# A nanobody against an archaeal oxidase domain, mutation by mutation

A single target glutamine lies within reach of all three binding loops of this nanobody. It sits on a helical surface rich in acidic and aromatic side chains, part of an archaeal pyridoxamine 5'-phosphate oxidase N-terminal domain-containing protein. Every structure and outcome here is a computed prediction about the interface, with no experiment behind it.

Target sequence: MRIPEEIRNILYGNYFGYVCTSDKNDQPHLTPVFFIYDENSQKLFFITNDRSKKVKNLAENPNISITIDIRDPVNPFNNEGVMAQGTATITDKAPIYFLSEETLQLYYDIYQEFKSKYQKVIENKPLGENDVIIQINVEKIVYWKGPHFKSVLFKKDE

Starting nanobody (VHH, 121 residues): QVQLQESGGGLEQPGGSLRLSCATSGVISRLAMVGWYRQAPGKQRELVATFFQDGDILYADFVEGRFTISRDNAKNTVYLQMNGLRPEDTAVYYCHALLRGSTRFTYESYWGQGTQVTVSS

Folding the sequences together gives this model.
Amino acid sequence: MRIPEEIRNILYGNYFGYVCTSDKNDQPHLTPVFFIYDENSQKLFFITNDRSKKVKNLAENPNISITIDIRDPVNPFNNEGVMAQGTATITDKAPIYFLSEETLQLYYDIYQEFKSKYQKVIENKPLGENDVIIQINVEKIVYWKGPHFKSVLFKKDE
Amino acid sequence: QVQLQESGGGLEQPGGSLRLSCATSGVISRLAMVGWYRQAPGKQRELVATFFQDGDILYADFVEGRFTISRDNAKNTVYLQMNGLRPEDTAVYYCHALLRGSTRFTYESYWGQGTQVTVSS
């Protein structure tokens, strides 16, 4: 299923968003991340340190959202954005020579995507052994422009 | 639908050298990764060295510059030159290819039958 063009333009045209996680006590945590969206798999990816609050929260509660917004400094009725919502998967951390072949290739592919998309911004950001990949299985996207909202729900099956 | 055939294993003395070969055949247009893993009896299988699709190479830390992966694209063959062999290098060495699946970020693993490398103690 193709997403609407305005949503695609935001997800492919921007390099970071604000991700929200929460622990078992409903304490929210909101921080910026660099991200990549892949429409074919309906997944959104970001890399973070394995000891971050995001990772601790997601181990207890896999629910996650990320917001990307575009603000018009003159006319707020031109403000535009998306929120993507779903559940997160955290890749396992292991010494590289014991990683499954698929996990190793996934790290490599995601790193190459970040380098290709963001090379001027993250040119010297290393993918280290203390990094994990967070995959958001996107279940819902909310789009807004000014006061108007619409939602896209992603089918799992059926 | 990749076939992998290893050769070049055998018995060697410490400090010696061996060269492993892996002939690949079949559909390789979706090849993401090709290289070498090893497994000693009772131990977990581990990466030795691999090529990624764009030509980047990754060596496991224990290689310590002793092994060199190379390939001949005209022959669809990947090589592992093993120098400075140690008894702890004794293992079955497997050629491995990883192909990209039909959905992005999915993969299919293909393994050779393995070739035994034995370094006397």

Numbering is sequential along each chain and follows no antibody scheme. That glutamine is target Gln105. Around it, the binder's framework meets target Tyr97, Phe98 and Glu101, CDR2 gathers around target Tyr108, and CDR3 extends to target Asp38 and Phe45.

## CDR3 and its neighbors along the helix

The first step is L98V, and the modelled interaction gets stronger. Binder Leu98, in CDR3, rests against target Glu101, Glu102 and Gln105. The shorter valine gives up Glu102, while binder Ser109 gains hydrogen bonds to both glutamates. The benefit may come from these new bonds more than from valine itself. This variant becomes the running best.

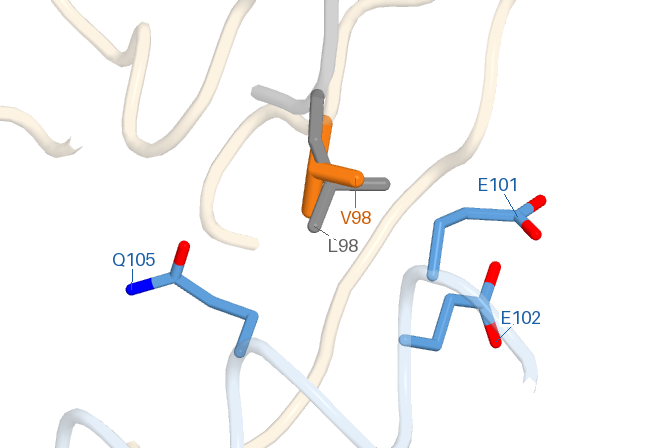
L98V beside target Glu101, Glu102 and Gln105, with the old side chain in gray, the new one in orange and target residues in blue. Each close-up shows one of several predicted models, with close polar atoms joined by dashes; the text counts only contacts that most of the models share.

Next comes F52N/F105D/S109H, which the calculation strongly disfavors. In the running best, binder Phe52 lies against target Leu104, Gln105 and Tyr108, and binder Ser109 makes the bonds just gained. Binder Phe105 sits among target Phe45, Leu106 and Ile110, a hydrophobic patch bordered by Asp38, Asp109 and Glu113. The variant cannot be placed reliably on the target. An aspartate among those acids is a plausible cause, but any of the three mutations could contribute.

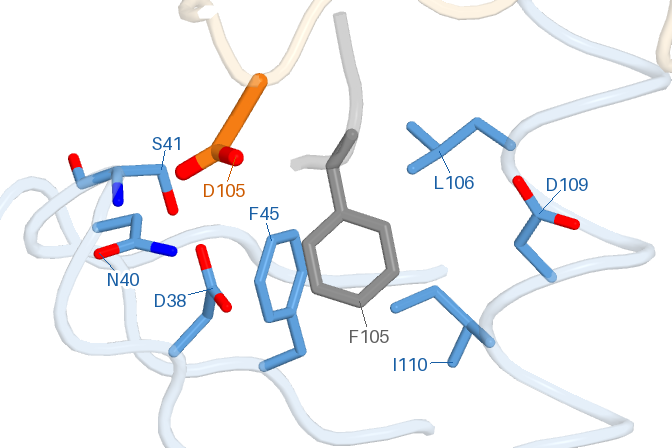
F105D, overlaid on the earlier pose, among target Asp38, Phe45, Leu106, Asp109 and Ile110.

M33R/T103I/R104N is predicted to be beneficial. In CDR1, Met33 simply leans on target Glu101 and Leu104. Arginine, with its long stem and polar tip, keeps the Leu104 contact and adds hydrogen bonds to target Gln105 and the backbone of Glu101. In CDR3, Ile103 touches target Ser41 as threonine does. Binder Arg104 forms salt bridges with target Asp38 and Glu113, which asparagine exchanges for a hydrogen bond to Asp38 and a backbone hydrogen bond with target Asn40.

Elsewhere, binder Arg45 gains a salt bridge to target Glu101, while binder Ser109 lets go of that residue. The new hydrogen bonds may outweigh the losses, though no single mutation can take the credit. All three carry forward.

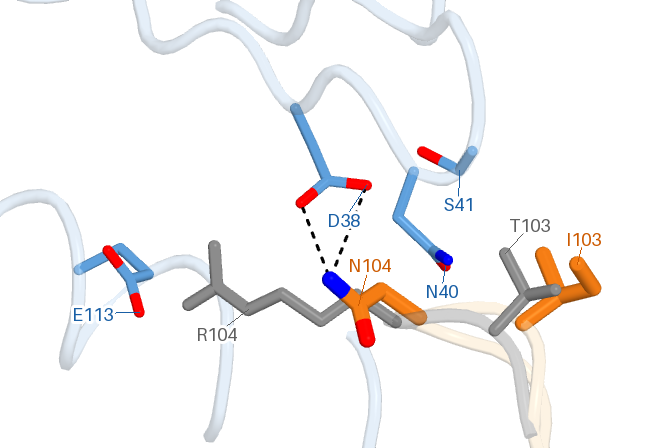
R104N and T103I near target Asp38, Asn40, Ser41 and Glu113.

V98L restores the original leucine, and the result is superior by the score. Either side chain now touches only target Gln105, so the contacts do not explain the gain. The preference at this position has reversed, perhaps because the bond from binder Ser109 to target Glu101 that came with valine is already gone. A mutation's value can depend on the sequence around it. Leucine stays in the running best.

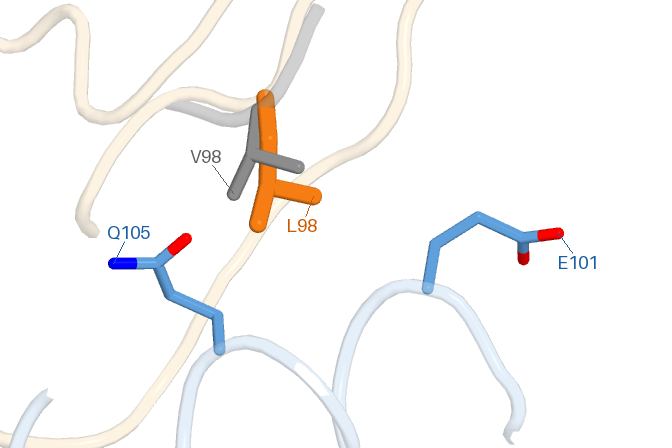
V98L with target Glu101 and Gln105.

## The aromatic residues of CDR3

With Y107E, the modelled interaction gets much weaker. Binder Tyr107 lies across target Glu102, Gln105 and Leu106 and hydrogen bonds to target Asp109. The glutamate variant has no dependable binding geometry. It probably suffers both from losing a broad ring and from bringing negative charge close to two acids.

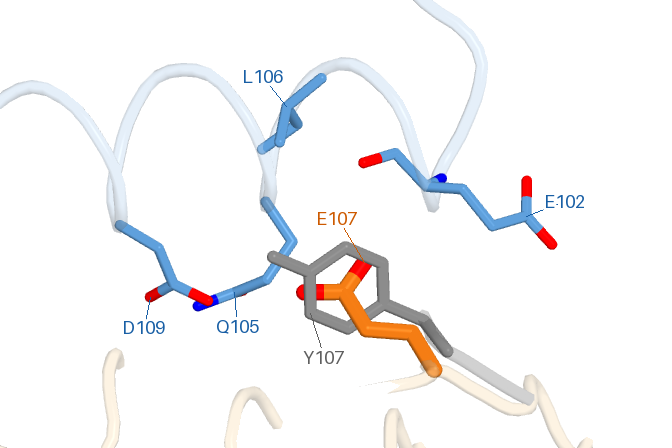
Y107E, overlaid on the earlier pose, against target Glu102, Gln105, Leu106 and Asp109.

The step F52M/F105V/Y107I is far inferior by the score. It removes the binder's rings from target Tyr108, from the patch around target Phe45 and from the helix near target Leu106, and no convincing complex emerges. All three replacements are hydrophobic, which suggests that at least one of these positions also needs a ring's size or shape.

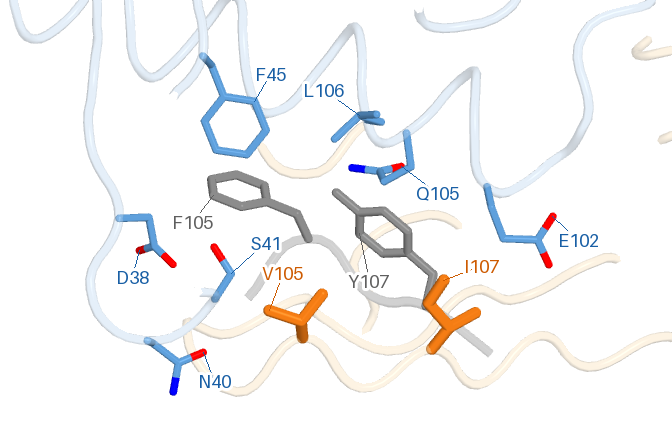
F105V and Y107I, overlaid on the earlier pose, near target Asp38, Phe45, Glu102, Gln105 and Leu106.

F105Q, made alone, is predicted to be highly deleterious. Glutamine still reaches target Phe45 and Leu106 but loses the ring's contacts with target Asp38, Asp109, Ile110 and Glu113. Along the loop, binder Ile103 leaves target Ser41, and binder Asn104 loses its backbone hydrogen bond with target Asn40. The phenylalanine appears both to cover the hydrophobic patch and to hold its neighbors in place.

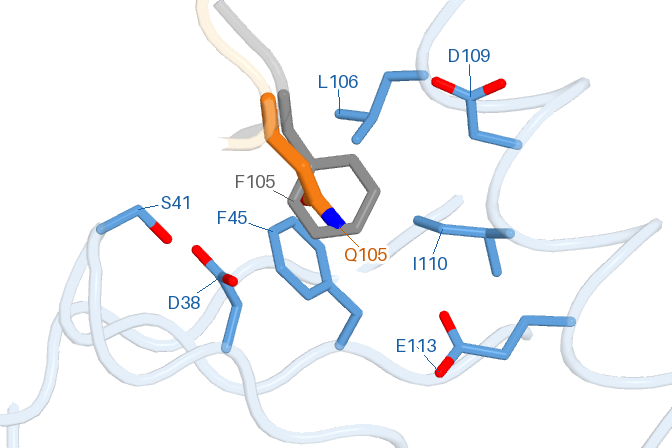
F105Q among target Asp38, Phe45, Leu106, Asp109, Ile110 and Glu113.

## CDR2, from target Tyr108 to Ile96

The calculation strongly disfavors the next mutation, D54P. Binder Asp54 rests against target Tyr108 and hydrogen bonds to it, a natural pairing of carboxylate and hydroxyl. Proline's side chain cannot form that bond and only grazes the tyrosine, and its rigidity may also strain the loop. New contacts from binder Phe52 to target Leu104 and from binder Asp61 to target Tyr97 do not compensate.

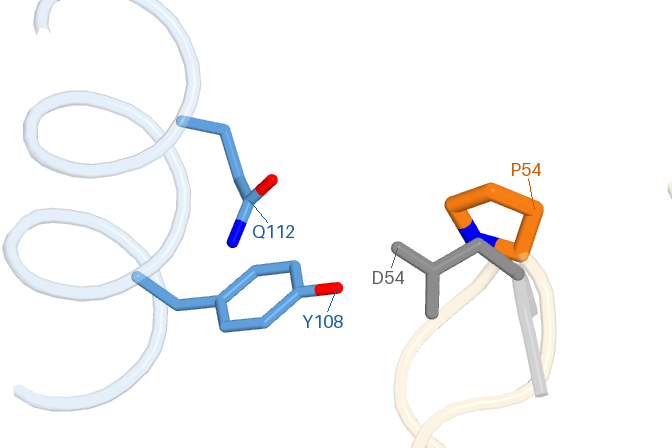
D54P beside target Tyr108 and Gln112.

L58F makes the modelled interaction much weaker. Binder Leu58 nestles against target Ile96 and Leu104, an aliphatic side chain meeting two others. With phenylalanine, the nanobody's placement becomes uncertain. The ring may be too bulky or too flat for this spot.

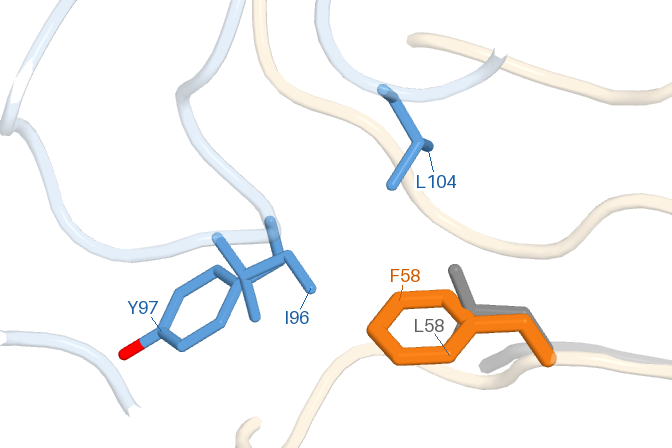
L58F with target Ile96, Tyr97 and Leu104.

At the same position, L58I is predicted to be neutral. Isoleucine loses target Leu104 and only brushes target Ile96 and Leu127, yet the design fares about as well. The position seems to tolerate looser contact more readily than extra bulk. The running best keeps leucine.

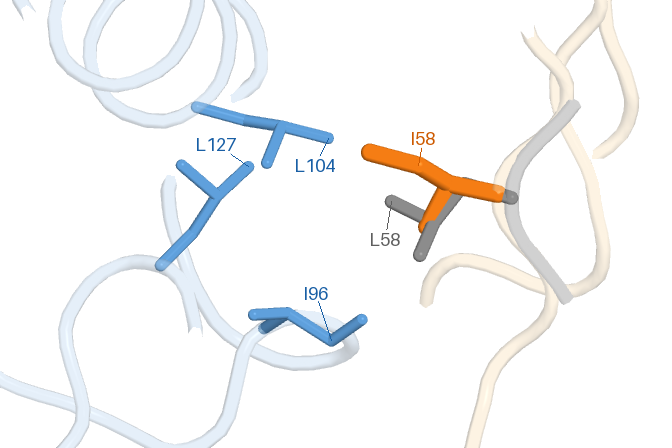
L58I with target Ile96, Leu104 and Leu127.

## The middle of CDR3

R100G is far inferior by the score. Binder Arg100 forms a salt bridge with target Asp109, whereas glycine makes no lasting contact. Binder Ser102 now touches that aspartate and binder Arg33 settles against target Gln105, but binder Ala32 and Ile103 lose their contacts, and binder Asn104 loses its hydrogen bond to target Asp38. The likely cost is a missing charge pair together with a more flexible loop.

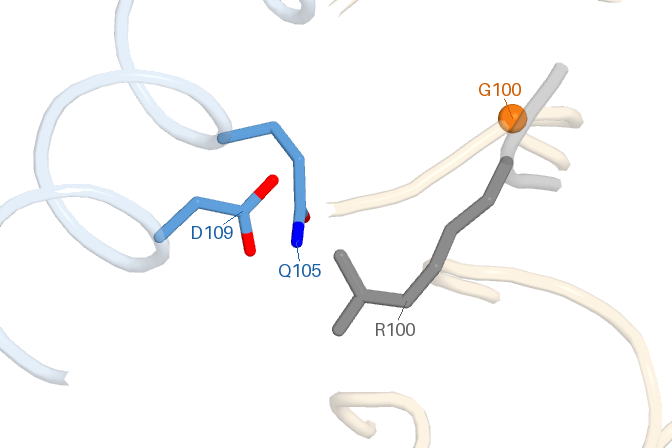
R100G near target Gln105 and Asp109.

I103Y is also strongly disfavored by the calculation. Binder Ile103 sits against target Ser41, while tyrosine meets target Asn40 instead, and binder Phe105 loses touch with target Glu113. Since both threonine and isoleucine reach the serine, a compact side chain may fit best, though these modest shifts do not fully explain so large a penalty.

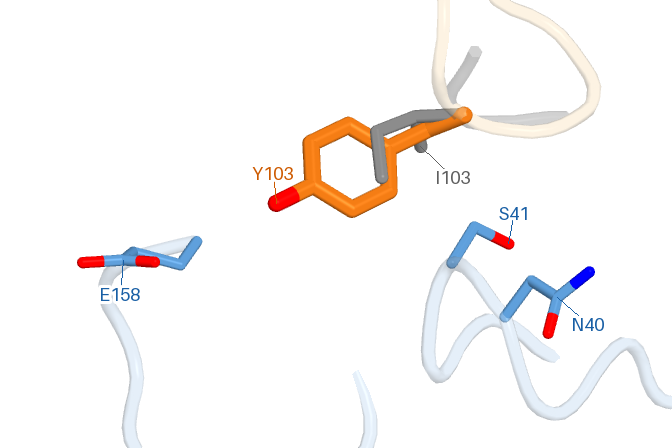
I103Y near target Asn40, Ser41 and Glu158.

## The loops around target Gln105

After F52V/D56E/Y107W, the modelled interaction is much weaker. In the running best, binder Phe52 and Asp56 both engage target Tyr108, and binder Tyr107 hydrogen bonds to target Asp109. The variant shrinks the first, lengthens the second and swaps the third for a larger ring with no hydroxyl. It yields no trustworthy complex, and the three effects cannot be separated.

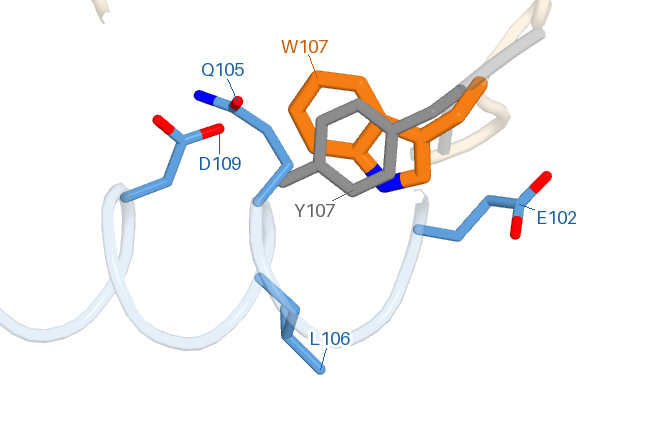
Y107W, overlaid on the earlier pose, against target Glu102, Gln105, Leu106 and Asp109.

A32V, in CDR1, is predicted to be deleterious. Valine touches target Gln105 just as alanine does, and binder Phe52 gains contact with target Leu104. However, binder Asp56 loses its hold on target Tyr108, hydrogen bond included, and framework Gln44 leaves target Phe98. The added bulk may tilt the nanobody enough to disturb distant contacts.

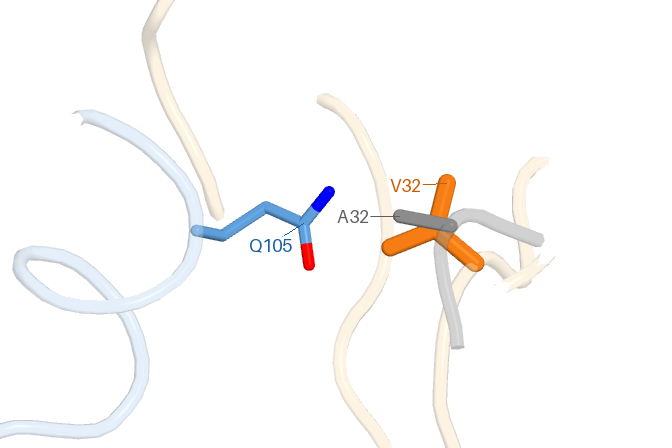
A32V beside target Gln105.

F52H on its own is far inferior by the score. Binder Phe52 lies against target Gln105 and Tyr108, and with histidine the nanobody finds no well-defined placement. Histidine is aromatic too, but smaller and more polar, so the position appears to need a nonpolar ring. That inference also fits the combined steps that put asparagine, methionine or valine here.

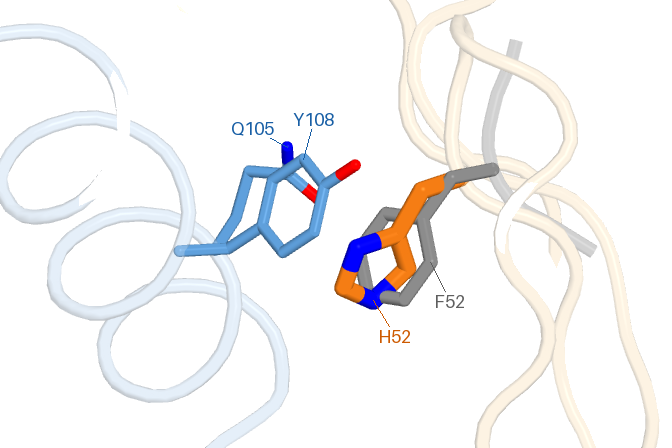
F52H with target Gln105 and Tyr108.

L98H/S102L/F105H is predicted to be highly deleterious. Beforehand, binder Leu98 rests on target Gln105, binder Ser102 only skims target Asn40, and binder Phe105 covers the hydrophobic patch. The variant's complex is too uncertain to show new contacts. A polar ring in place of Phe105 would be consistent with the F105Q result, but the other two mutations may share the blame.

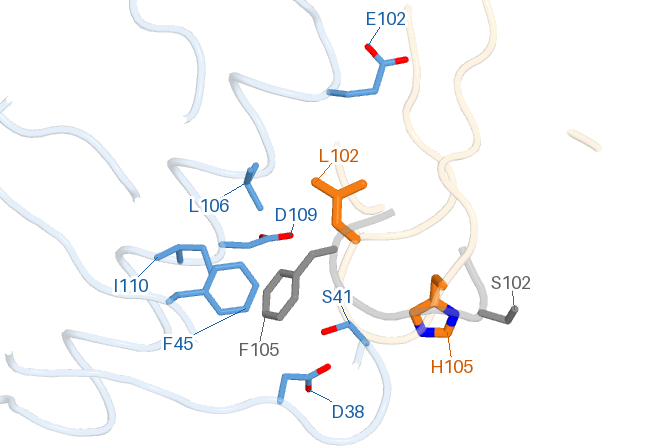
F105H and S102L, overlaid on the earlier pose, near target Asp38, Ser41, Phe45, Leu106 and Ile110.

## The whole interface

The best design overall is the one reached at the fourth step. With binder position 98 back at leucine, it differs from the start only by M33R/T103I/R104N. It is far superior to the start by the score, and its interface is predicted with confidence.

Final sequence: QVQLQESGGGLEQPGGSLRLSCATSGVISRLARVGWYRQAPGKQRELVATFFQDGDILYADFVEGRFTISRDNAKNTVYLQMNGLRPEDTAVYYCHALLRGSINFTYESYWGQGTQVTVSS

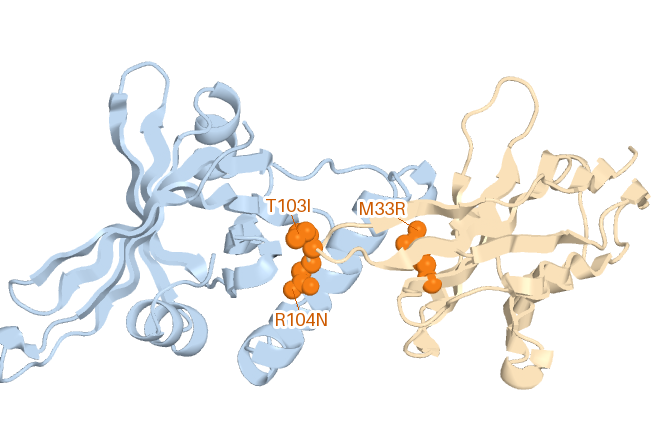
The final complex, with the target in pale blue, the binder in pale orange and the side chains of M33R/T103I/R104N as orange spheres.

The predictions favor a binder built around three aromatic residues: Phe105 on the patch formed by target Phe45, Leu106 and Ile110, Tyr107 along the helix by target Asp109, and Phe52 against target Gln105 and Tyr108. Polar partners support them, with binder Arg100 pairing with target Asp109 and binder Asp54 and Asp56 hydrogen bonding to target Tyr108. Binder Arg33, Ile103 and Asn104 are favored as a set, bringing hydrogen bonds to the central helix and to target Asp38 and Asn40.

Elsewhere on the binder, the calculation prefers alanine to valine at 32, accepts leucine or isoleucine at 58, and chooses between leucine and valine at 98 according to context. It argues against polar replacements for the three rings, acidic side chains facing the target's acids, extra bulk at 32, 58 or 103, and proline or glycine in place of the polar contacts at 54 and 100.